# A nanobody against a PH domain-containing protein

A histidine on a β-strand marks the site examined here, which runs from that strand across a neighboring helix. The target is a PH domain-containing protein from Archelosauria, possibly just one domain of it.

Target sequence: MDEVVVKQGLLYLQQQQTFGKKWRKFWAVLYRESACSCAHLELFEGSGPPTSEKPKKAESGKKLIKLSNCVHVAEANGDTSSPKETVPFILETTDKRYLLAAESTEVANWVLTLCDLAFAVRVAACSWWWWGVM

Starting nanobody: QVQLQESGGGLVQAGGSLRLSCAASGNPEDLYVMGWYRQAPGKEREFVAAITSRGNTLYADSVKGRFTISRDNAKNTVYLQMNSLKPEDTAVYYCASFSRPYWGQGTQVTVSS

Computed backbone of the complex, before any changes:
């Protein structure tokens, strides 16, 4: 039983704070479908992969986005500001709309890989199967 | 809501070239990432190339260096220039919106050995 990482790296997520909105760094790990889980994106707060404290990071402080719930990847509004040398994009799920940003050289790869996992035949097939029922 | 119309497919000898076109219409938000899949008989659909409305590109390793994707935003048209074609490039090529899953009807590309 092994989860398959297809991409990882830095993403920024805009979050509502008490006094406005802030871009925060997350280390993103994108998994394709496996025997133990459907395709999903994990976001770990911080600028790099979990360190020697990996069990704590992996079990707490992460955000999980199921790609079976993804309905749209969209260009952000042209007036949307984002961190220097990044390009903002929207990942919309049935539950929530995430405003993300990736480095300009990486944005196409992130967006394409997310779309592929969310909308390709293999990802759609995963949406029809109950994980762990064997 | 999104409409995609491919053209430019055909029969070509190995080593030859073809240029595919995809005329697109629809909400600009749904056309942010456009590109091409292909599917050969009995095989899974395969990503070929993608381009954002801002010009960022991505290619499958199997076509990198041989294929070039480009985009004319004023015409909402995406192009795939295919050079140095090989028999393994034989497939139906689908224009796609990757932002929201729309596909065109496909255009057949056949590369003879």

Structures and outcomes alike were predicted by computer, and binding was never measured. Residues are numbered sequentially along each chain, not by an antibody scheme. Every change was made to the nanobody, and each mutant was compared with the current lead, initially the starting sequence.

## 1. S99V and P101G

In CDR3, Ser99 hydrogen-bonded to the backbone of target Val73 through both its main chain and its hydroxyl, while Pro101 rested against target Phe119. The calculation disfavored the mutant and could not place it reliably. Valine lacks the hydroxyl and glycine loosens a loop, so either might have been responsible.

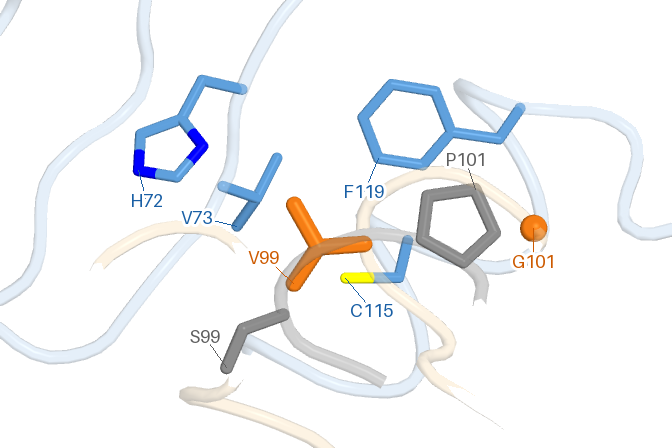
S99V and P101G near target Val73 and Phe119, with old side chains gray, new ones orange and target residues blue. These views use one predicted model apiece and draw its polar contacts as dashes; the description keeps to bonds found in a majority of the models.

## 2. E29S and F98M

Glu29 of CDR1 grazed the target around His72 and Glu75, and Phe98 of CDR3 lay against target Leu112 and Cys115. This mutant ranked far better and became the current lead. The nanobody shifted: Ser29 made a backbone hydrogen bond to His72, Met98 met Cys115 and target Asp116, and framework Tyr37 hydrogen-bonded to Asp116. Flexible methionine may have allowed better seating, and removing a negative charge near Glu75 may also have helped.

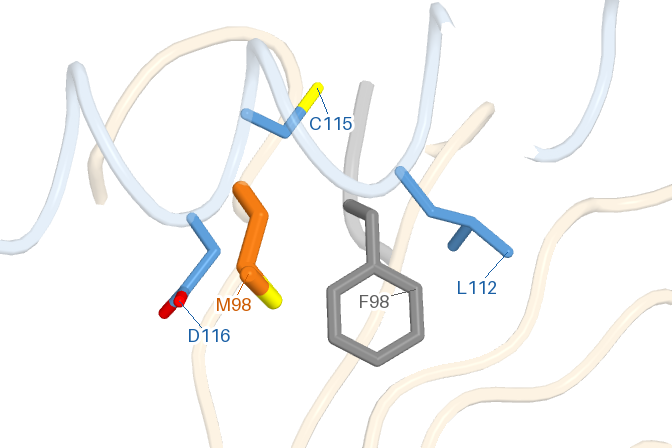
F98M beside target Leu112, Cys115 and Asp116.

## 3. Y32W and M98L

Tyr32 of CDR1 covered target Ala74, Glu75 and Val111, while Met98 touched target Cys115 and Asp116. The pair of changes was expected to reduce affinity. Trp32 additionally reached target Val73 and Phe89, but Leu98 kept only Cys115, perhaps because branched leucine lacks methionine's reach.

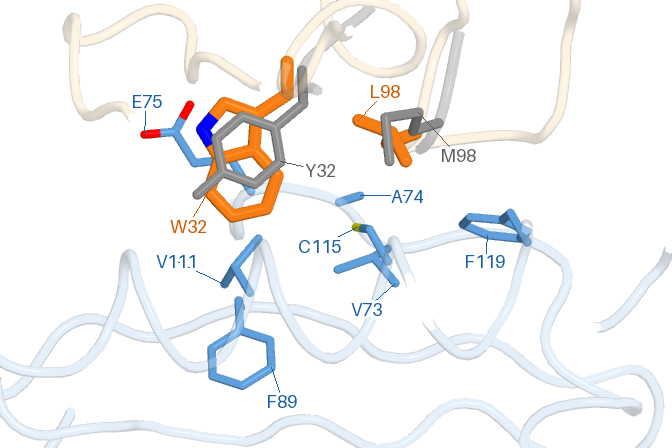
Y32W and M98L with target Val73, Phe89, Val111 and Cys115.

## 4. S99E and P101K

Ser99 was bonded to the backbone of target Val73, and Pro101 leaned on target Phe119. By the model, the mutant was far less likely to bind, and no dependable arrangement emerged. Long, charged side chains plausibly suited neither the close approach to the strand nor the aromatic neighbor.

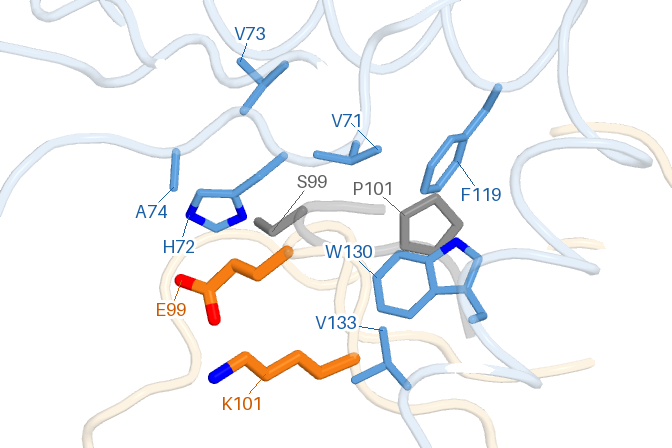
S99E and P101K near target His72, Val73 and Phe119.

## 5. Y32W and S97G

Tyr32 lay over target Ala74, Glu75 and Val111, and Ser97 of CDR3 only brushed target Phe119. The calculation favored this mutant, making it the current lead. Trp32 added target Val73, while Gly97 made no lasting contact. The larger ring probably covered the nonpolar patch between strand and helix more fully, though glycine may have contributed. In hindsight, M98L was the likelier liability in mutant 3.

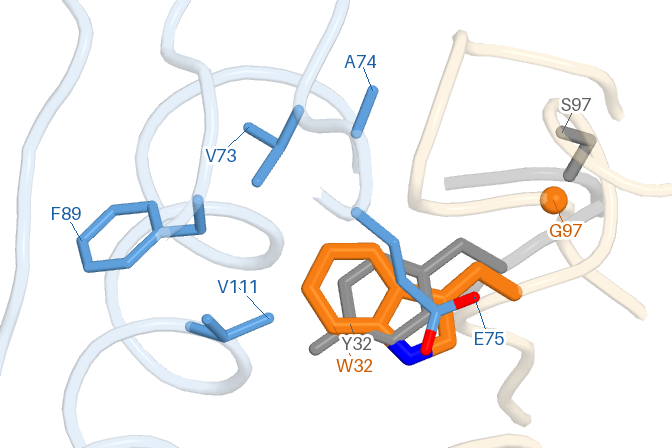
Y32W and S97G, with target Val73, Ala74, Glu75, Phe89 and Val111.

## 6. A50G and T52I

In CDR2, Ala50 skimmed target Leu112 and Thr52 pressed against it. The changes were expected to enhance affinity, and both were carried forward. Gly50 stayed marginal, and Ile52 only grazed target Val107 and Val111. Elsewhere, nanobody Val33 settled onto Val111 and Leu112, while nanobody Arg54 lost a salt bridge to target Glu75. Any benefit therefore seemed indirect, perhaps from closer nonpolar packing on the helix.

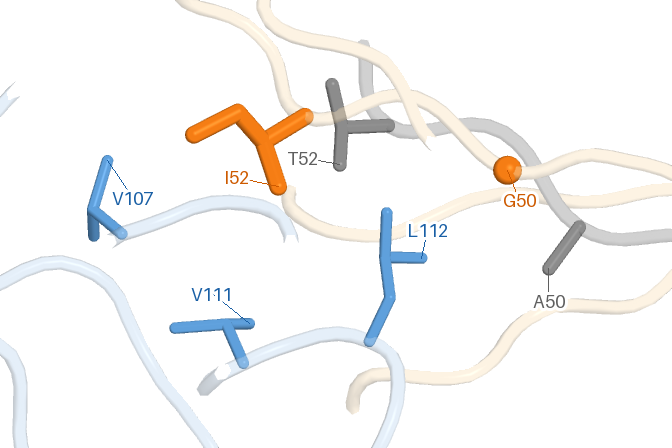
T52I and A50G beside target Val107, Val111 and Leu112.

## 7. W32Y and M98D

Trp32 now spanned target Val73, Ala74, Glu75, Phe89 and Val111, and Met98 lay along target Leu112, Cys115 and Asp116. The mutant ranked worse. Tyr32 retained the same partners, but the nanobody shifted and Asp98 left the helix to bond with target His72 and Val73. Nanobody Ser29, Asp30 and Ser99 lost hydrogen bonds to that strand. A carboxylate was probably ill suited to a nonpolar surface beside Asp116.

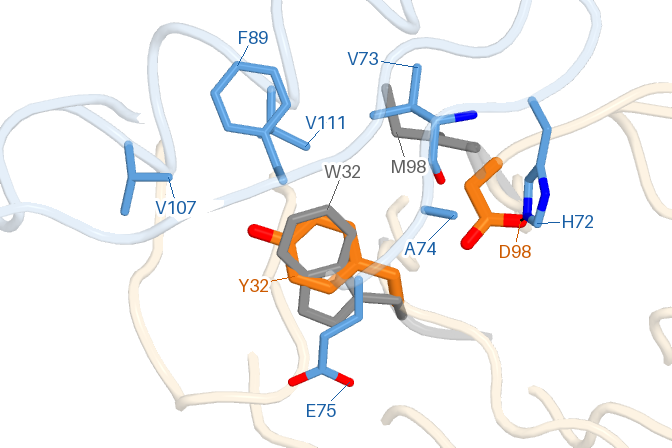
W32Y and M98D near target His72, Val73, Phe89 and Val111.

## 8. W32Y and I52T

Trp32 bridged the target's strand and helix, while Ile52 lightly touched target Val107 and Val111. Restoring both original residues was strongly disfavored by the calculation. Tyr32 missed target Val73 and Phe89, Thr52 made no persistent contact, and nanobody Val33 left Val111. The salt bridge from nanobody Arg54 to target Glu75 returned, suggesting that it could not compensate for lost nonpolar contact.

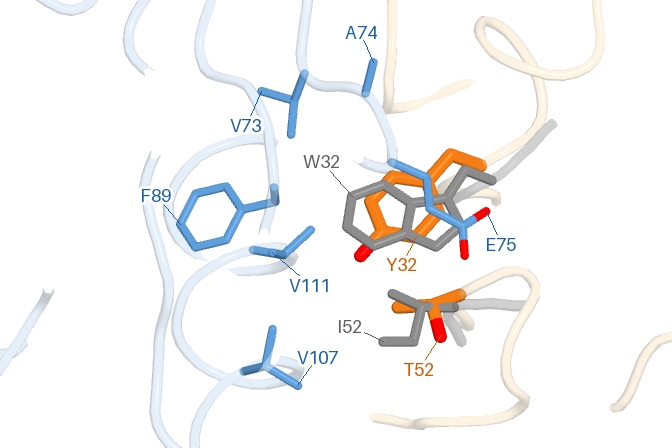
W32Y and I52T with target Val73, Phe89, Val107 and Val111.

## 9. S29W and G50S

Ser29 made a backbone hydrogen bond to target His72, and Gly50 sat at the fringe of target Leu112. The model judged this mutant less likely to bind. Ser50 remained peripheral, while Trp29 lay against target His72 and Ala74 and bonded to the backbone of Glu75. The nanobody moved, with its Asp30 losing the hydrogen bond to His72 and its Val33 leaving target Val111 and Leu112. The bulky ring may have displaced CDR1.

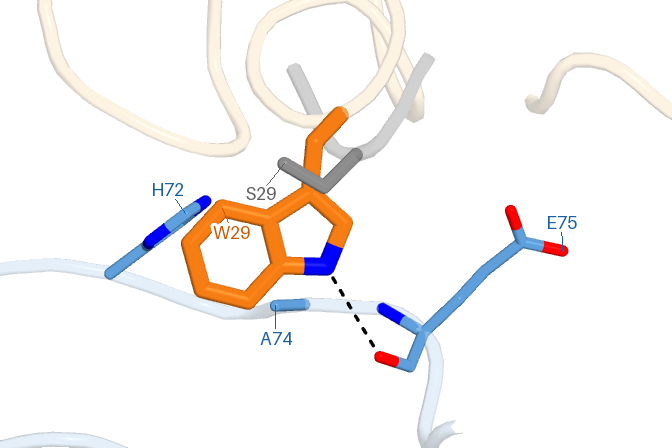
S29W beside target His72, Ala74 and Glu75.

## 10. W32L and M98I

Trp32 covered the target from Val73 to Phe89 and Val111, and Met98 touched target Leu112, Cys115 and Asp116. These changes were expected to reduce affinity sharply. Leu32 retained only target Ala74, Ile98 missed Asp116, and nanobody Ser29 and Asp30 lost their bonds to target His72. Hydrophobicity alone was apparently insufficient without the right size and shape.

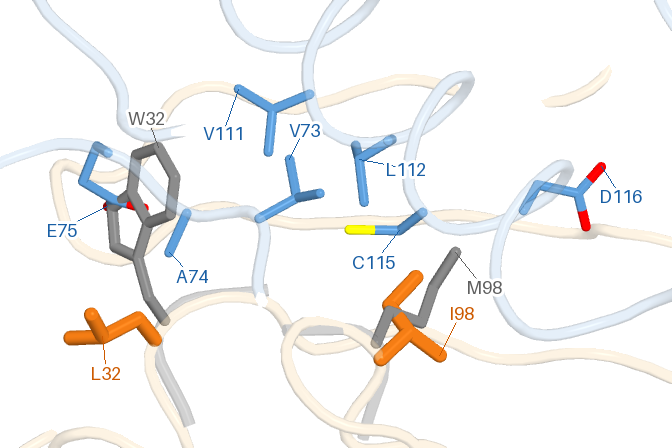
W32L and M98I with target Ala74, Leu112, Cys115 and Asp116.

## 11. I52R and S99Q

Ile52 bordered target Val107 and Val111, and Ser99 held the backbone of target Val73. The mutant ranked far worse, with its position on the target left uncertain. Glutamine can form hydrogen bonds but may have been too long, and arginine would have brought charge to a nonpolar surface.

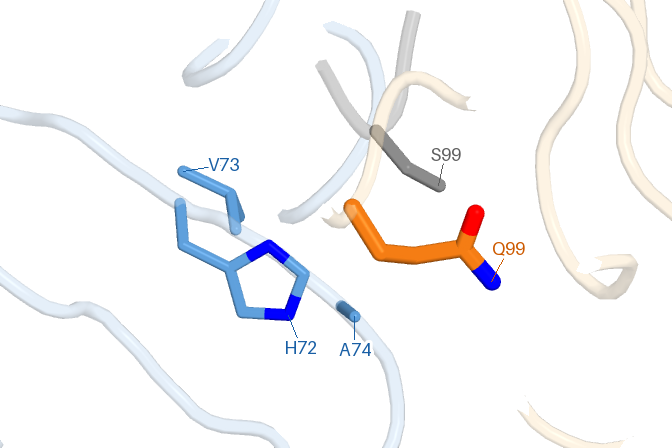
S99Q near target His72, Val73 and Ala74.

## 12. I51L and S99L

Ile51 of CDR2 had only a glancing contact with target Leu112, whereas Ser99 was hydrogen-bonded to target Val73. The calculation strongly disfavored the pair and yielded no trustworthy complex. Since I51L was conservative, suspicion fell mainly on replacing serine's hydroxyl with nonpolar bulk.

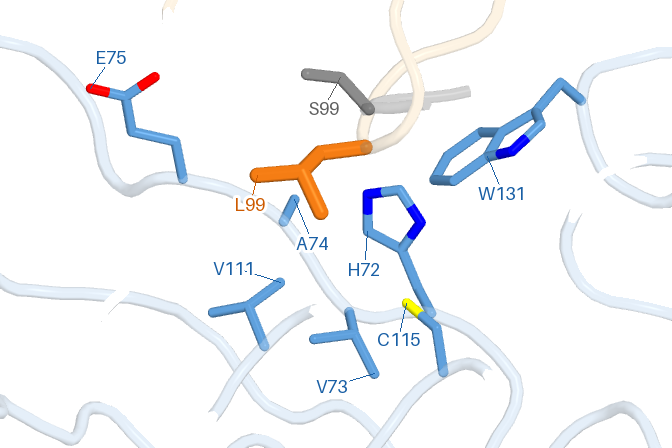
S99L near target His72, Val73, Val111 and Cys115.

## 13. W32E and M34F

Trp32 occupied the patch around target Val73, Phe89 and Val111, and Met34 of CDR1 scarcely reached target Leu112. Binding became less likely, by the model. Phe34 stayed marginal, Glu32 made no stable contact, and nanobody Ser29 and Asp30 lost their bonds to target His72. Glutamate offered little nonpolar surface and may have been repelled by target Glu75.

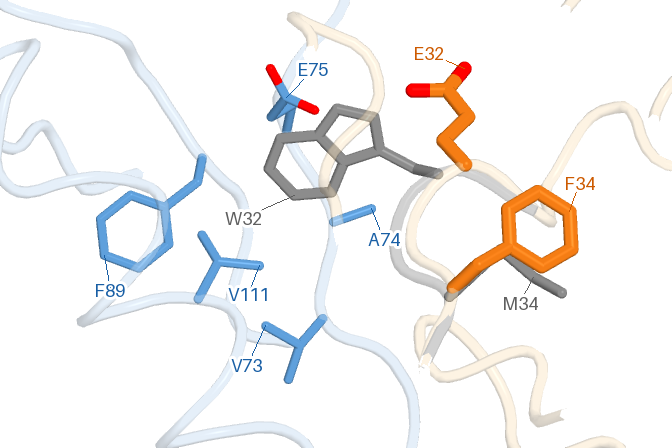
W32E and M34F, with target Val73, Glu75, Phe89 and Val111.

## 14. W32Y and L58Y

Trp32 reached from the target's Val73 strand to Phe89 and Val111, while Leu58 of CDR2 rested on target Asn109 and Leu112. This mutant ranked worse. Tyr58 added target Ala108, but Tyr32 lost Phe89 and Val111, and that loss may have outweighed the gain.

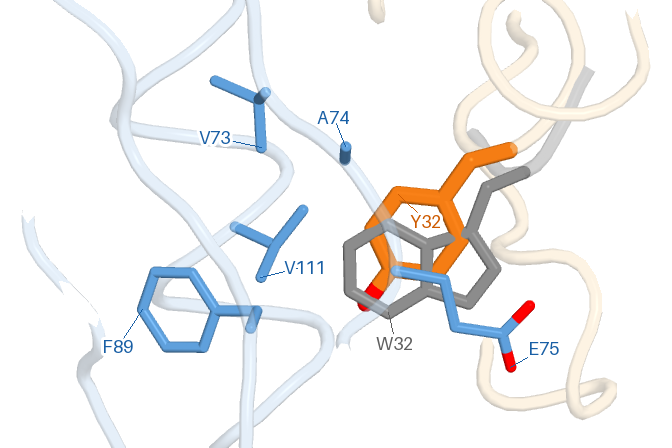
W32Y with target Val73, Ala74, Glu75, Phe89 and Val111.

## 15. S53G and P101G

Ser53 of CDR2 had no regular target partner, and Pro101 lay against target Phe119. The calculation favored the mutant, which became the current lead. Gly53 likewise had no partner and Gly101 only brushed Phe119. Nanobody Ile52 closed onto target Val111, while nanobody Trp32 lost target Val73. These contacts did not clearly explain the gain. The tolerance of P101G here did, however, point toward S99V as the problem in mutant 1.

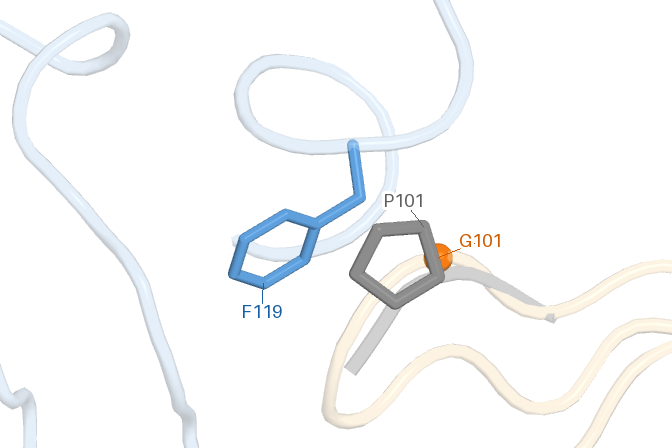
P101G beside target Phe119.

## 16. S99W and R100Q

Ser99 bonded to target Val73, and its CDR3 neighbor Arg100 lay against target His72, hydrogen-bonding to it and to the backbone of Val71. A large reduction in affinity was expected for this mutant. Trp99 contacted Val71, His72 and Val73 without serine's hydrogen bonds, Gln100 merely grazed His72, and nanobody Ser29 and Asp30 also lost their bonds to it. Added bulk apparently could not replace the polar network.

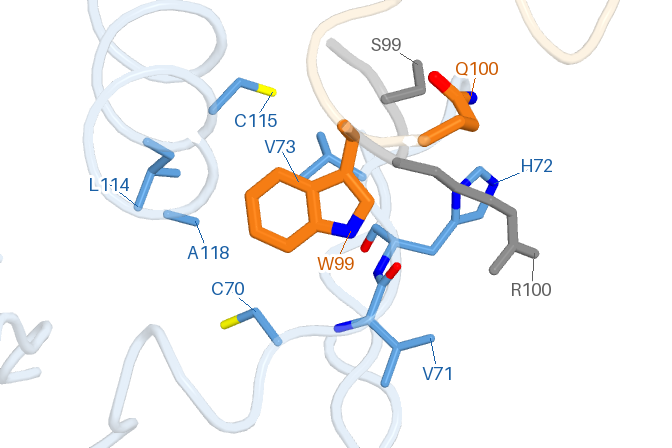
S99W and R100Q near target Val71, His72 and Val73.

## What the target asks of a binder

The best design was mutant 15, which ranked far better than the start and had a confidently predicted interface. It carried E29S, Y32W, A50G, T52I, S53G, S97G, F98M and P101G.

Final nanobody: QVQLQESGGGLVQAGGSLRLSCAASGNPSDLWVMGWYRQAPGKEREFVAGIIGRGNTLYADSVKGRFTISRDNAKNTVYLQMNSLKPEDTAVYYCAGMSRGYWGQGTQVTVSS

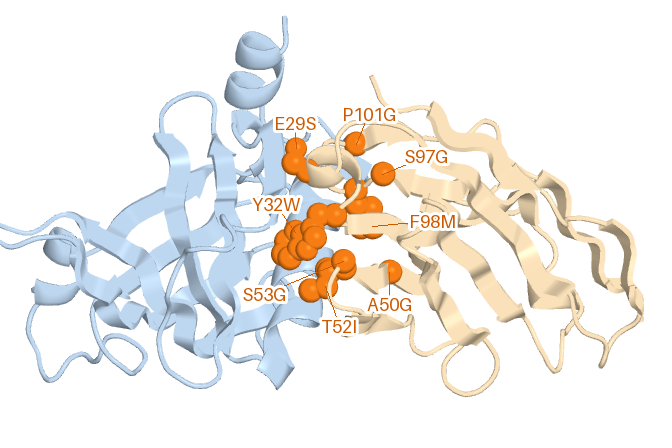
The final complex, with the target pale blue, the nanobody pale orange and the changed side chains as orange spheres.

Because changes came in pairs, individual preferences remain inferences. Along the target's strand, the predictions favored hydrogen bonding: nanobody Ser99 to the backbone of Val73, with Ser29, Asp30 and Arg100 gathered around His72. Every mutant that replaced Ser99 ranked worse.

Between strand and helix, they favored a broad aromatic ring, with nanobody Trp32 covering target Ala74, Glu75, Phe89 and Val111. On the helix, they favored a long, flexible Met98 across target Leu112, Cys115 and Asp116, supported by the nanobody's nonpolar Val33, Ile52 and Leu58 and by a hydrogen bond from its Tyr37 to Asp116. Glycine was accommodated at nanobody positions 50, 53, 97 and 101.

The predictions argued against anything larger than serine at nanobody position 99, a bulky ring at 29, smaller or acidic residues at 32, branched or acidic residues at 98, and polar replacements for Ile52.